# Fitting a helical minibinder to a Leptospira thioredoxin domain

How does a helix grip a surface where greasy side chains sit among charges and exposed backbone? That is the problem at this site on a thioredoxin domain-containing protein from Leptospira. Covering nonpolar atoms is generally favorable, but polar groups that lose their water need new partners.

Target sequence: MKVYLGDLPVELIGKRPKTGEPIDGKFGFRPVLNTKANFPCLGNVKGIVFLSTLPNVRSFACSTQVLDLEEEVIKRKIPAKIFHLASCGKESWSEIKNLHPQLKAHGYSLQNCNTNDVNRFKHKLGVGVSNSNRLAHGLFVLKNGKFIASYIPKQQYGVPNIKRFLNRLERSLHS

Starting minibinder, 80 residues: MKREIEKILKEIEKEEKELEKLVKKNLVLLHTVNSFIENSEDYVELVEDQGAPYKYLKKAKRDYRKGLKELRKYVKEELS

Every structure and outcome here is a computer prediction, with no lab measurement behind it. Each mutant is made from and compared with the reference, the best design so far.

## Leu27 to Phe

Problem: True or false: the Leu27 to Phe mutant is predicted to bind less tightly than the reference.

Solution: True, much less tightly. Leu27, in the binder's second helix, rests against target Asn98. With Phe there is no reliable bound structure, perhaps because the rigid ring fits poorly. Leu stays.

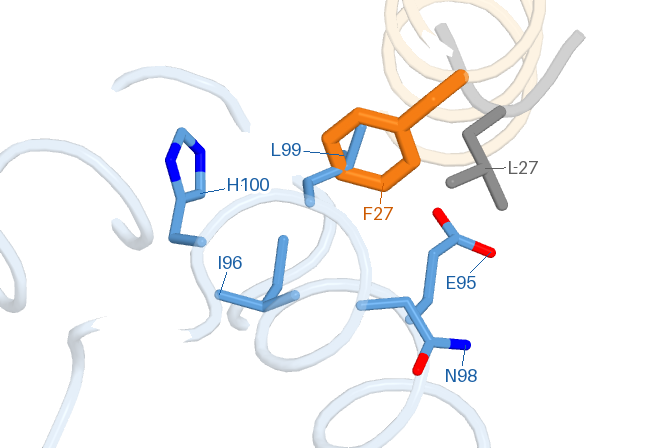
Leu27 to Phe overlaid on the reference pose, with the old side chain gray, the new one orange and target residues, including Asn98 and Leu99, blue. In every panel, a dashed line is a polar contact in that particular model; the text goes by what most predictions agree on, which may be fewer bonds.

## Asp49 to Ala

Problem: What is the expected affinity change for Asp49 to Ala?

Solution: An increase is expected. Asp49, in helix 2, contacts target Asn131 and hydrogen-bonds to Ser132, whereas Ala only grazes that loop. Binder Leu46 gains contact with target Leu5, and binder Gln50 a hydrogen bond to target Ser130. A smaller side chain may let the helix settle better. This mutant becomes the reference.

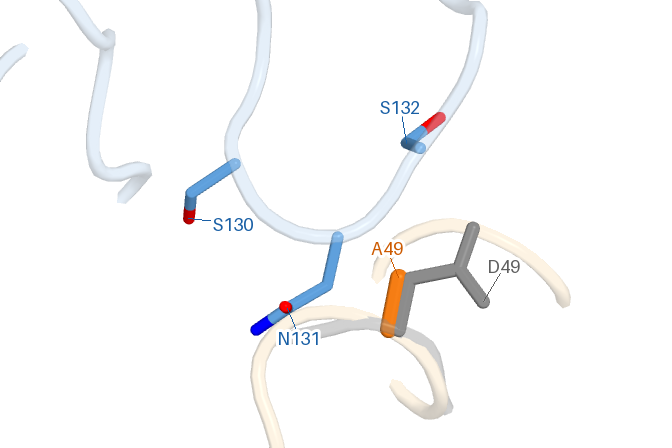
Asp49 to Ala beside target Ser130, Asn131 and Ser132.

## Glu38 to Trp and Gln50 to Phe

Problem: Does combining Glu38 to Trp with Gln50 to Phe hurt binding?

Solution: Yes, predicted binding suffers badly. Glu38 hydrogen-bonds to target Asn56 and forms a salt bridge with target Arg58, while Gln50 bonds to the target backbone at Glu11 and Ser130. Aromatic rings probably cannot reproduce these helix 2 links, though neither replacement can be blamed alone. No convincing complex emerges, and both are dropped.

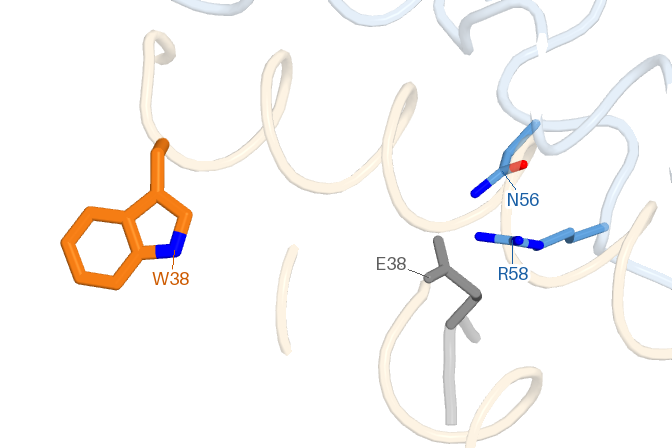
Glu38 to Trp overlaid on the reference pose, near target Asn56 and Arg58.

## Lys24 to Tyr and Val47 to Thr

Problem: Do Lys24 to Tyr and Val47 to Thr reduce affinity?

Solution: Yes, they sharply reduce predicted affinity. Lys24, in a binder loop, hydrogen-bonds to the backbone of target Leu99, and Val47, in helix 2, touches target Leu8. Losing the amine or putting a hydroxyl against leucine could each be costly, but the mutant's placement is too uncertain to tell. The reference stands.

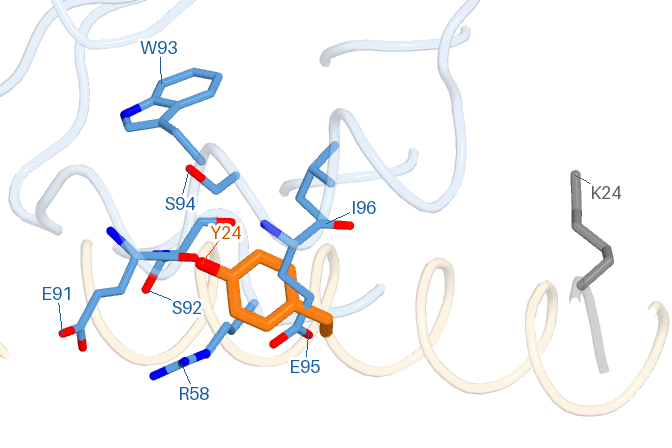
Lys24 to Tyr overlaid on the reference pose, with target Arg58 and Glu91 through Ile96.

## Ala49 to Leu

Problem: True or false: the Ala49 to Leu mutant is predicted to bind less tightly than the reference.

Solution: True, by a wide margin. Ala49 just brushes the target loop from Ser130 to Ser132. Leu yields no dependable binding arrangement, suggesting that there is little space here to fill. Ala stays.

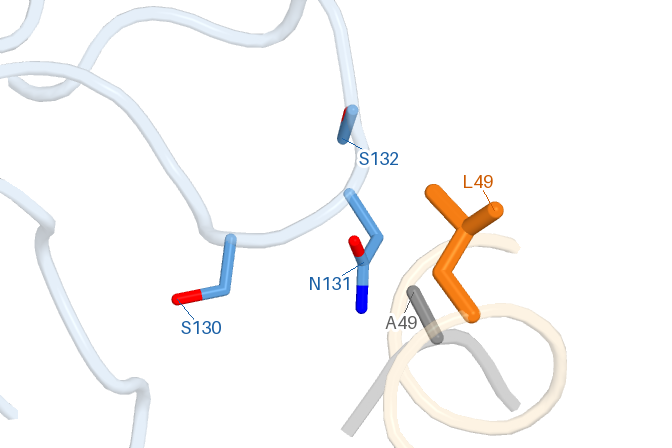
Ala49 to Leu beside target Ser130, Asn131 and Ser132.

## His31 to Asn

Problem: What is the expected affinity change for His31 to Asn?

Solution: A large predicted decrease. His31, in helix 2, lies against target Arg58, Phe60 and Leu99 and hydrogen-bonds to target Glu95. Asn is also polar but may be too small to span these neighbors. The mutant cannot be placed with confidence, and His is kept.

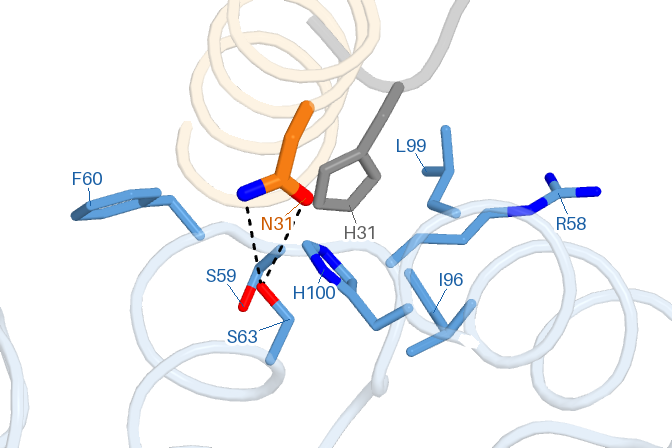
His31 to Asn among target Arg58, Phe60, Ser63 and Leu99.

## Asn34 to His

Problem: Does Asn34 to His hurt binding?

Solution: No, it greatly helps predicted binding. At this helix 2 position, both residues touch target Arg58 and Glu95 and hydrogen-bond to the latter, so the direct contacts do not explain the gain. Elsewhere, binder His31 reaches target Ile96 but loses its bond to Glu95, among other shifts. The broader ring may seat the helix differently. This is the new reference.

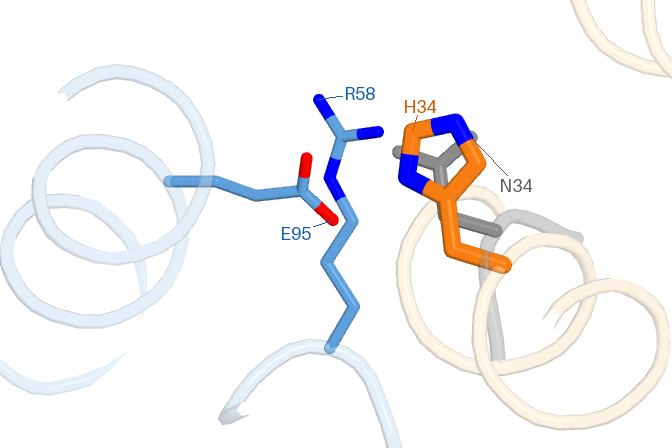
Asn34 to His with target Arg58 and Glu95.

## Leu27 to Pro and Leu46 to Tyr

Problem: Do Leu27 to Pro and Leu46 to Tyr reduce affinity?

Solution: Yes, computed affinity falls steeply. Leu27 meets target Asn98 and Leu99, and Leu46 meets target Arg134; the mutant has no trustworthy pose. Proline may distort helix 2 and tyrosine may crowd the interface, but their effects cannot be separated. Both leucines remain.

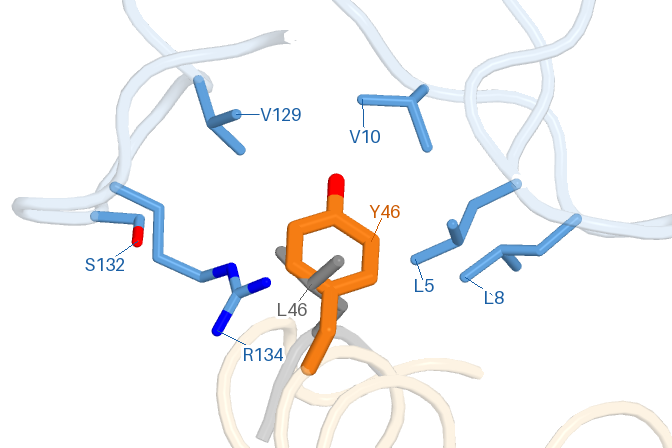
Leu46 to Tyr near target Leu8, Val10, Val129 and Arg134.

## Val28 to Ser and His31 to Tyr

Problem: True or false: with Val28 to Ser and His31 to Tyr, predicted binding is weaker than the reference's.

Solution: True, it is predicted to be weaker. In helix 2, Val28 and Ser28 alike only skim target Leu99. Tyr31 keeps most of the histidine's partners and adds hydrogen bonds to the target backbone at Val57 and Ser59, but trades target Ile96 for Glu95. Binder Leu27 and Ser35 also lose contacts. The longer ring may displace the helix, though Ser28 could contribute. Neither is kept.

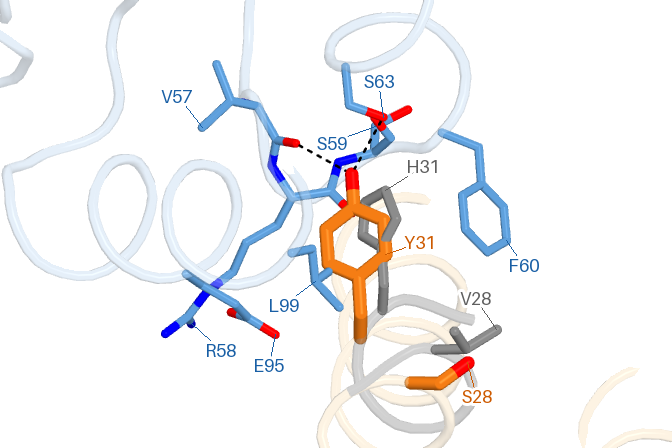
His31 to Tyr and Val28 to Ser with target Val57 through Phe60, Glu95 and Leu99.

## Ala49 to His and Lys59 to His

Problem: What is the expected affinity change for Ala49 to His with Lys59 to His?

Solution: A large decrease is expected. Ala49 now touches target Asn131, and Lys59, in binder helix 3, touches target Asp7. No credible complex is found. Crowding at position 49 would match the Leu result, but the other replacement may matter too. The reference is unchanged.

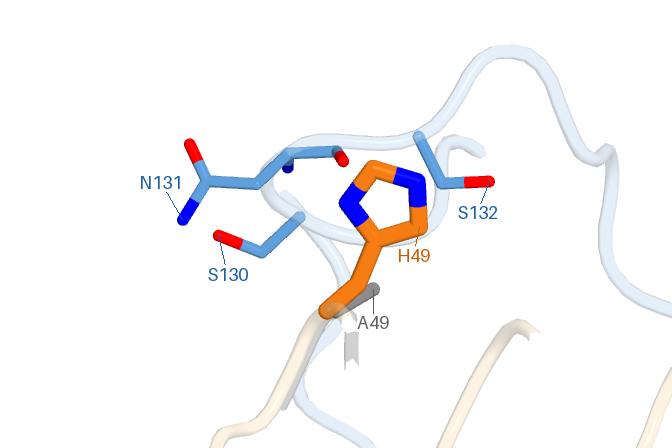
Ala49 to His beside target Ser130, Asn131 and Ser132.

## Ala49 to Asn

Problem: Does Ala49 to Asn hurt binding?

Solution: Yes, modelled binding is far weaker. Ala sits against target Asn131, while Asn leaves the binder's position unresolved. Since charged Asp, greasy Leu and neutral, polar Asn all trail Ala, size is the likeliest explanation. Ala stays.

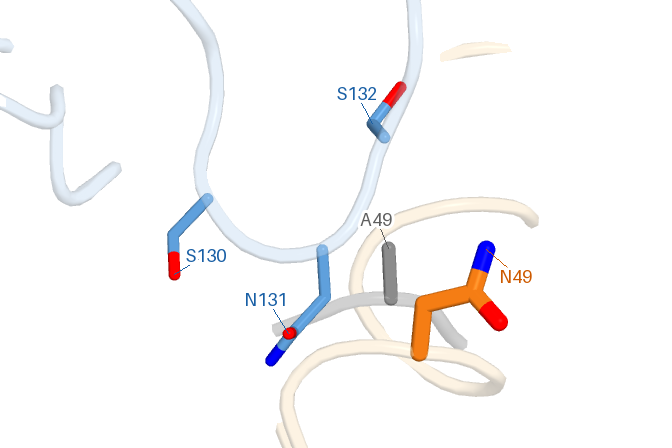
Asn in place of Ala49, beside target Ser130 through Ser132.

## Leu46 to Tyr and Tyr56 to His

Problem: Do Leu46 to Tyr and Tyr56 to His reduce affinity?

Solution: Yes, predicted affinity drops heavily. Leu46 contacts target Arg134, and Tyr56, in helix 3, covers target Asp7, Leu8 and Pro9. Both mutants containing Tyr46 lack a reliable pose, which casts suspicion on it without isolating it. Neither replacement is carried forward.

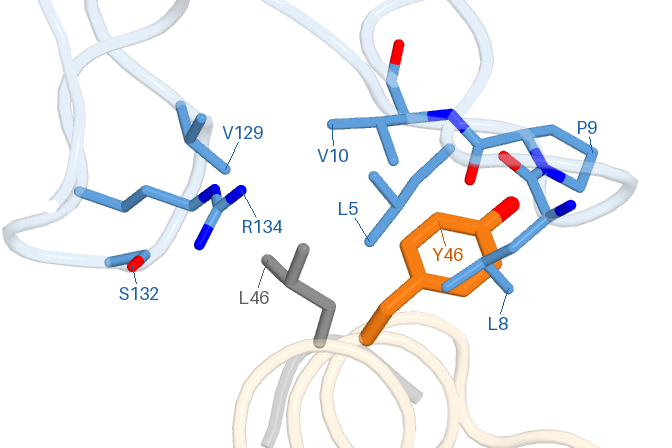
Leu46 to Tyr overlaid on the reference pose, near target Leu8, Val10 and Arg134.

## His31 to Ile

Problem: True or false: the His31 to Ile mutant is predicted to bind less tightly than the reference.

Solution: True, predicted binding weakens. Ile still touches target Phe60 and Leu99, but cannot make the histidine's hydrogen bonds to target Ser63 and the Arg58 backbone, and it loses target Ile96. Nonpolar bulk seems to do only part of the job, so His remains.

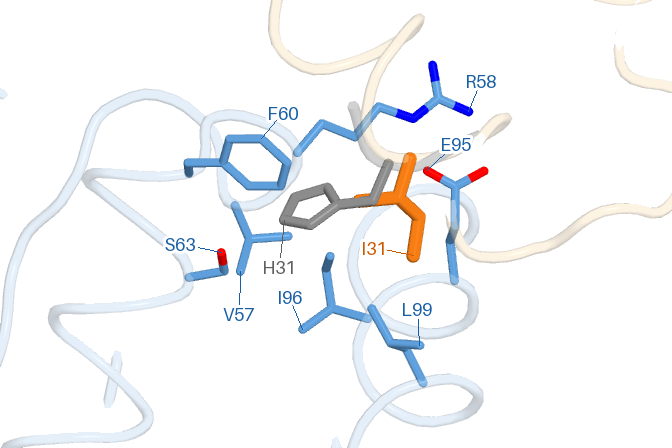
His31 to Ile among target Arg58, Phe60, Ser63, Ile96 and Leu99.

## Glu16 to Trp and Glu38 to His

Problem: What is the expected affinity change for Glu16 to Trp with Glu38 to His?

Solution: None to speak of is predicted. Glu16, in helix 1, hardly reaches target Arg58, and Trp finds no lasting contact. His38 gives up the glutamate's hydrogen bond to target Asn56 but lies against both Asn56 and Ser59, possibly an even trade. The reference is retained.

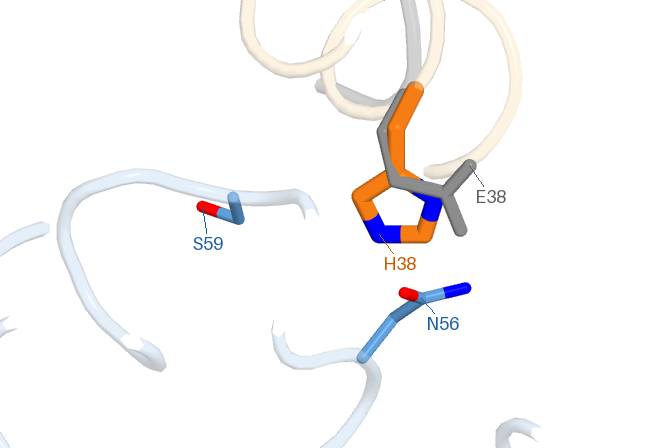
Glu38 to His with target Asn56 and Ser59.

## Asp42 to Met and Val47 to Ile

Problem: Does pairing Asp42 to Met with Val47 to Ile hurt binding?

Solution: No, it helps predicted binding. In helix 2, Met42 loses the aspartate's salt bridge to target Arg134 but still touches that residue and also reaches target Leu5 and Pro55. Ile47, like Val, contacts target Leu8. Better nonpolar coverage is a plausible cause, though the credit belongs to the pair. Both are kept.

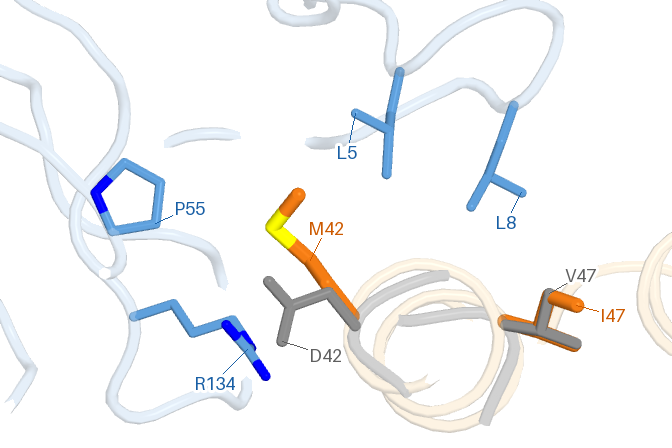
Asp42 to Met and Val47 to Ile with target Leu5, Leu8, Pro55 and Arg134.

## What this target wants

The best design combines Asn34 to His, Asp42 to Met, Val47 to Ile and Asp49 to Ala. Its interface is modelled with confidence, and its predicted binding is far better than the starting design's.

Final sequence: MKREIEKILKEIEKEEKELEKLVKKNLVLLHTVHSFIENSEMYVELIEAQGAPYKYLKKAKRDYRKGLKELRKYVKEELS

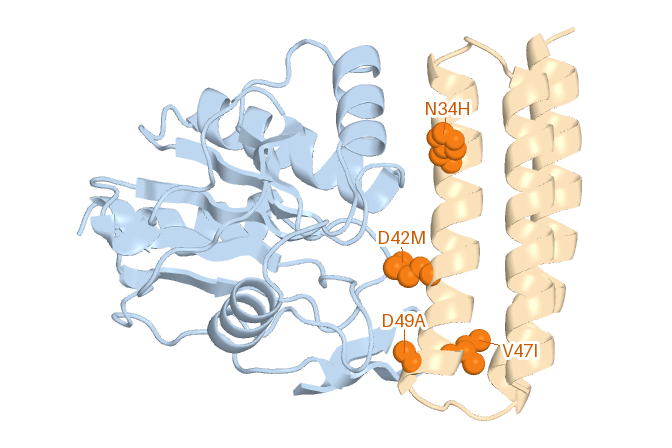
The final complex, with the target pale blue, the binder pale orange and side chains that differ from the start as orange spheres.

The predictions favor an interface carried by binder helix 2. Histidines at 31 and 34 combine ring packing with hydrogen bonds around target Arg58, Ser63 and Glu95, with binder Leu27 alongside. Binder Met42, Tyr43, Leu46 and Ile47, helped by Tyr56 from helix 3, offer nonpolar surface to target Leu5, Leu8 and Val10. Binder Gln50 bonds to exposed target backbone, and Glu38 pairs with target arginines, although His appears tolerated there.

Above all, the predictions favor keeping binder position 49 as small as Ala and avoiding Asn or Ile at 31 and Phe at 27. Pro27, Tyr31, Trp38, Tyr46 and Phe50 also look risky in the binder, though that evidence comes only from paired replacements.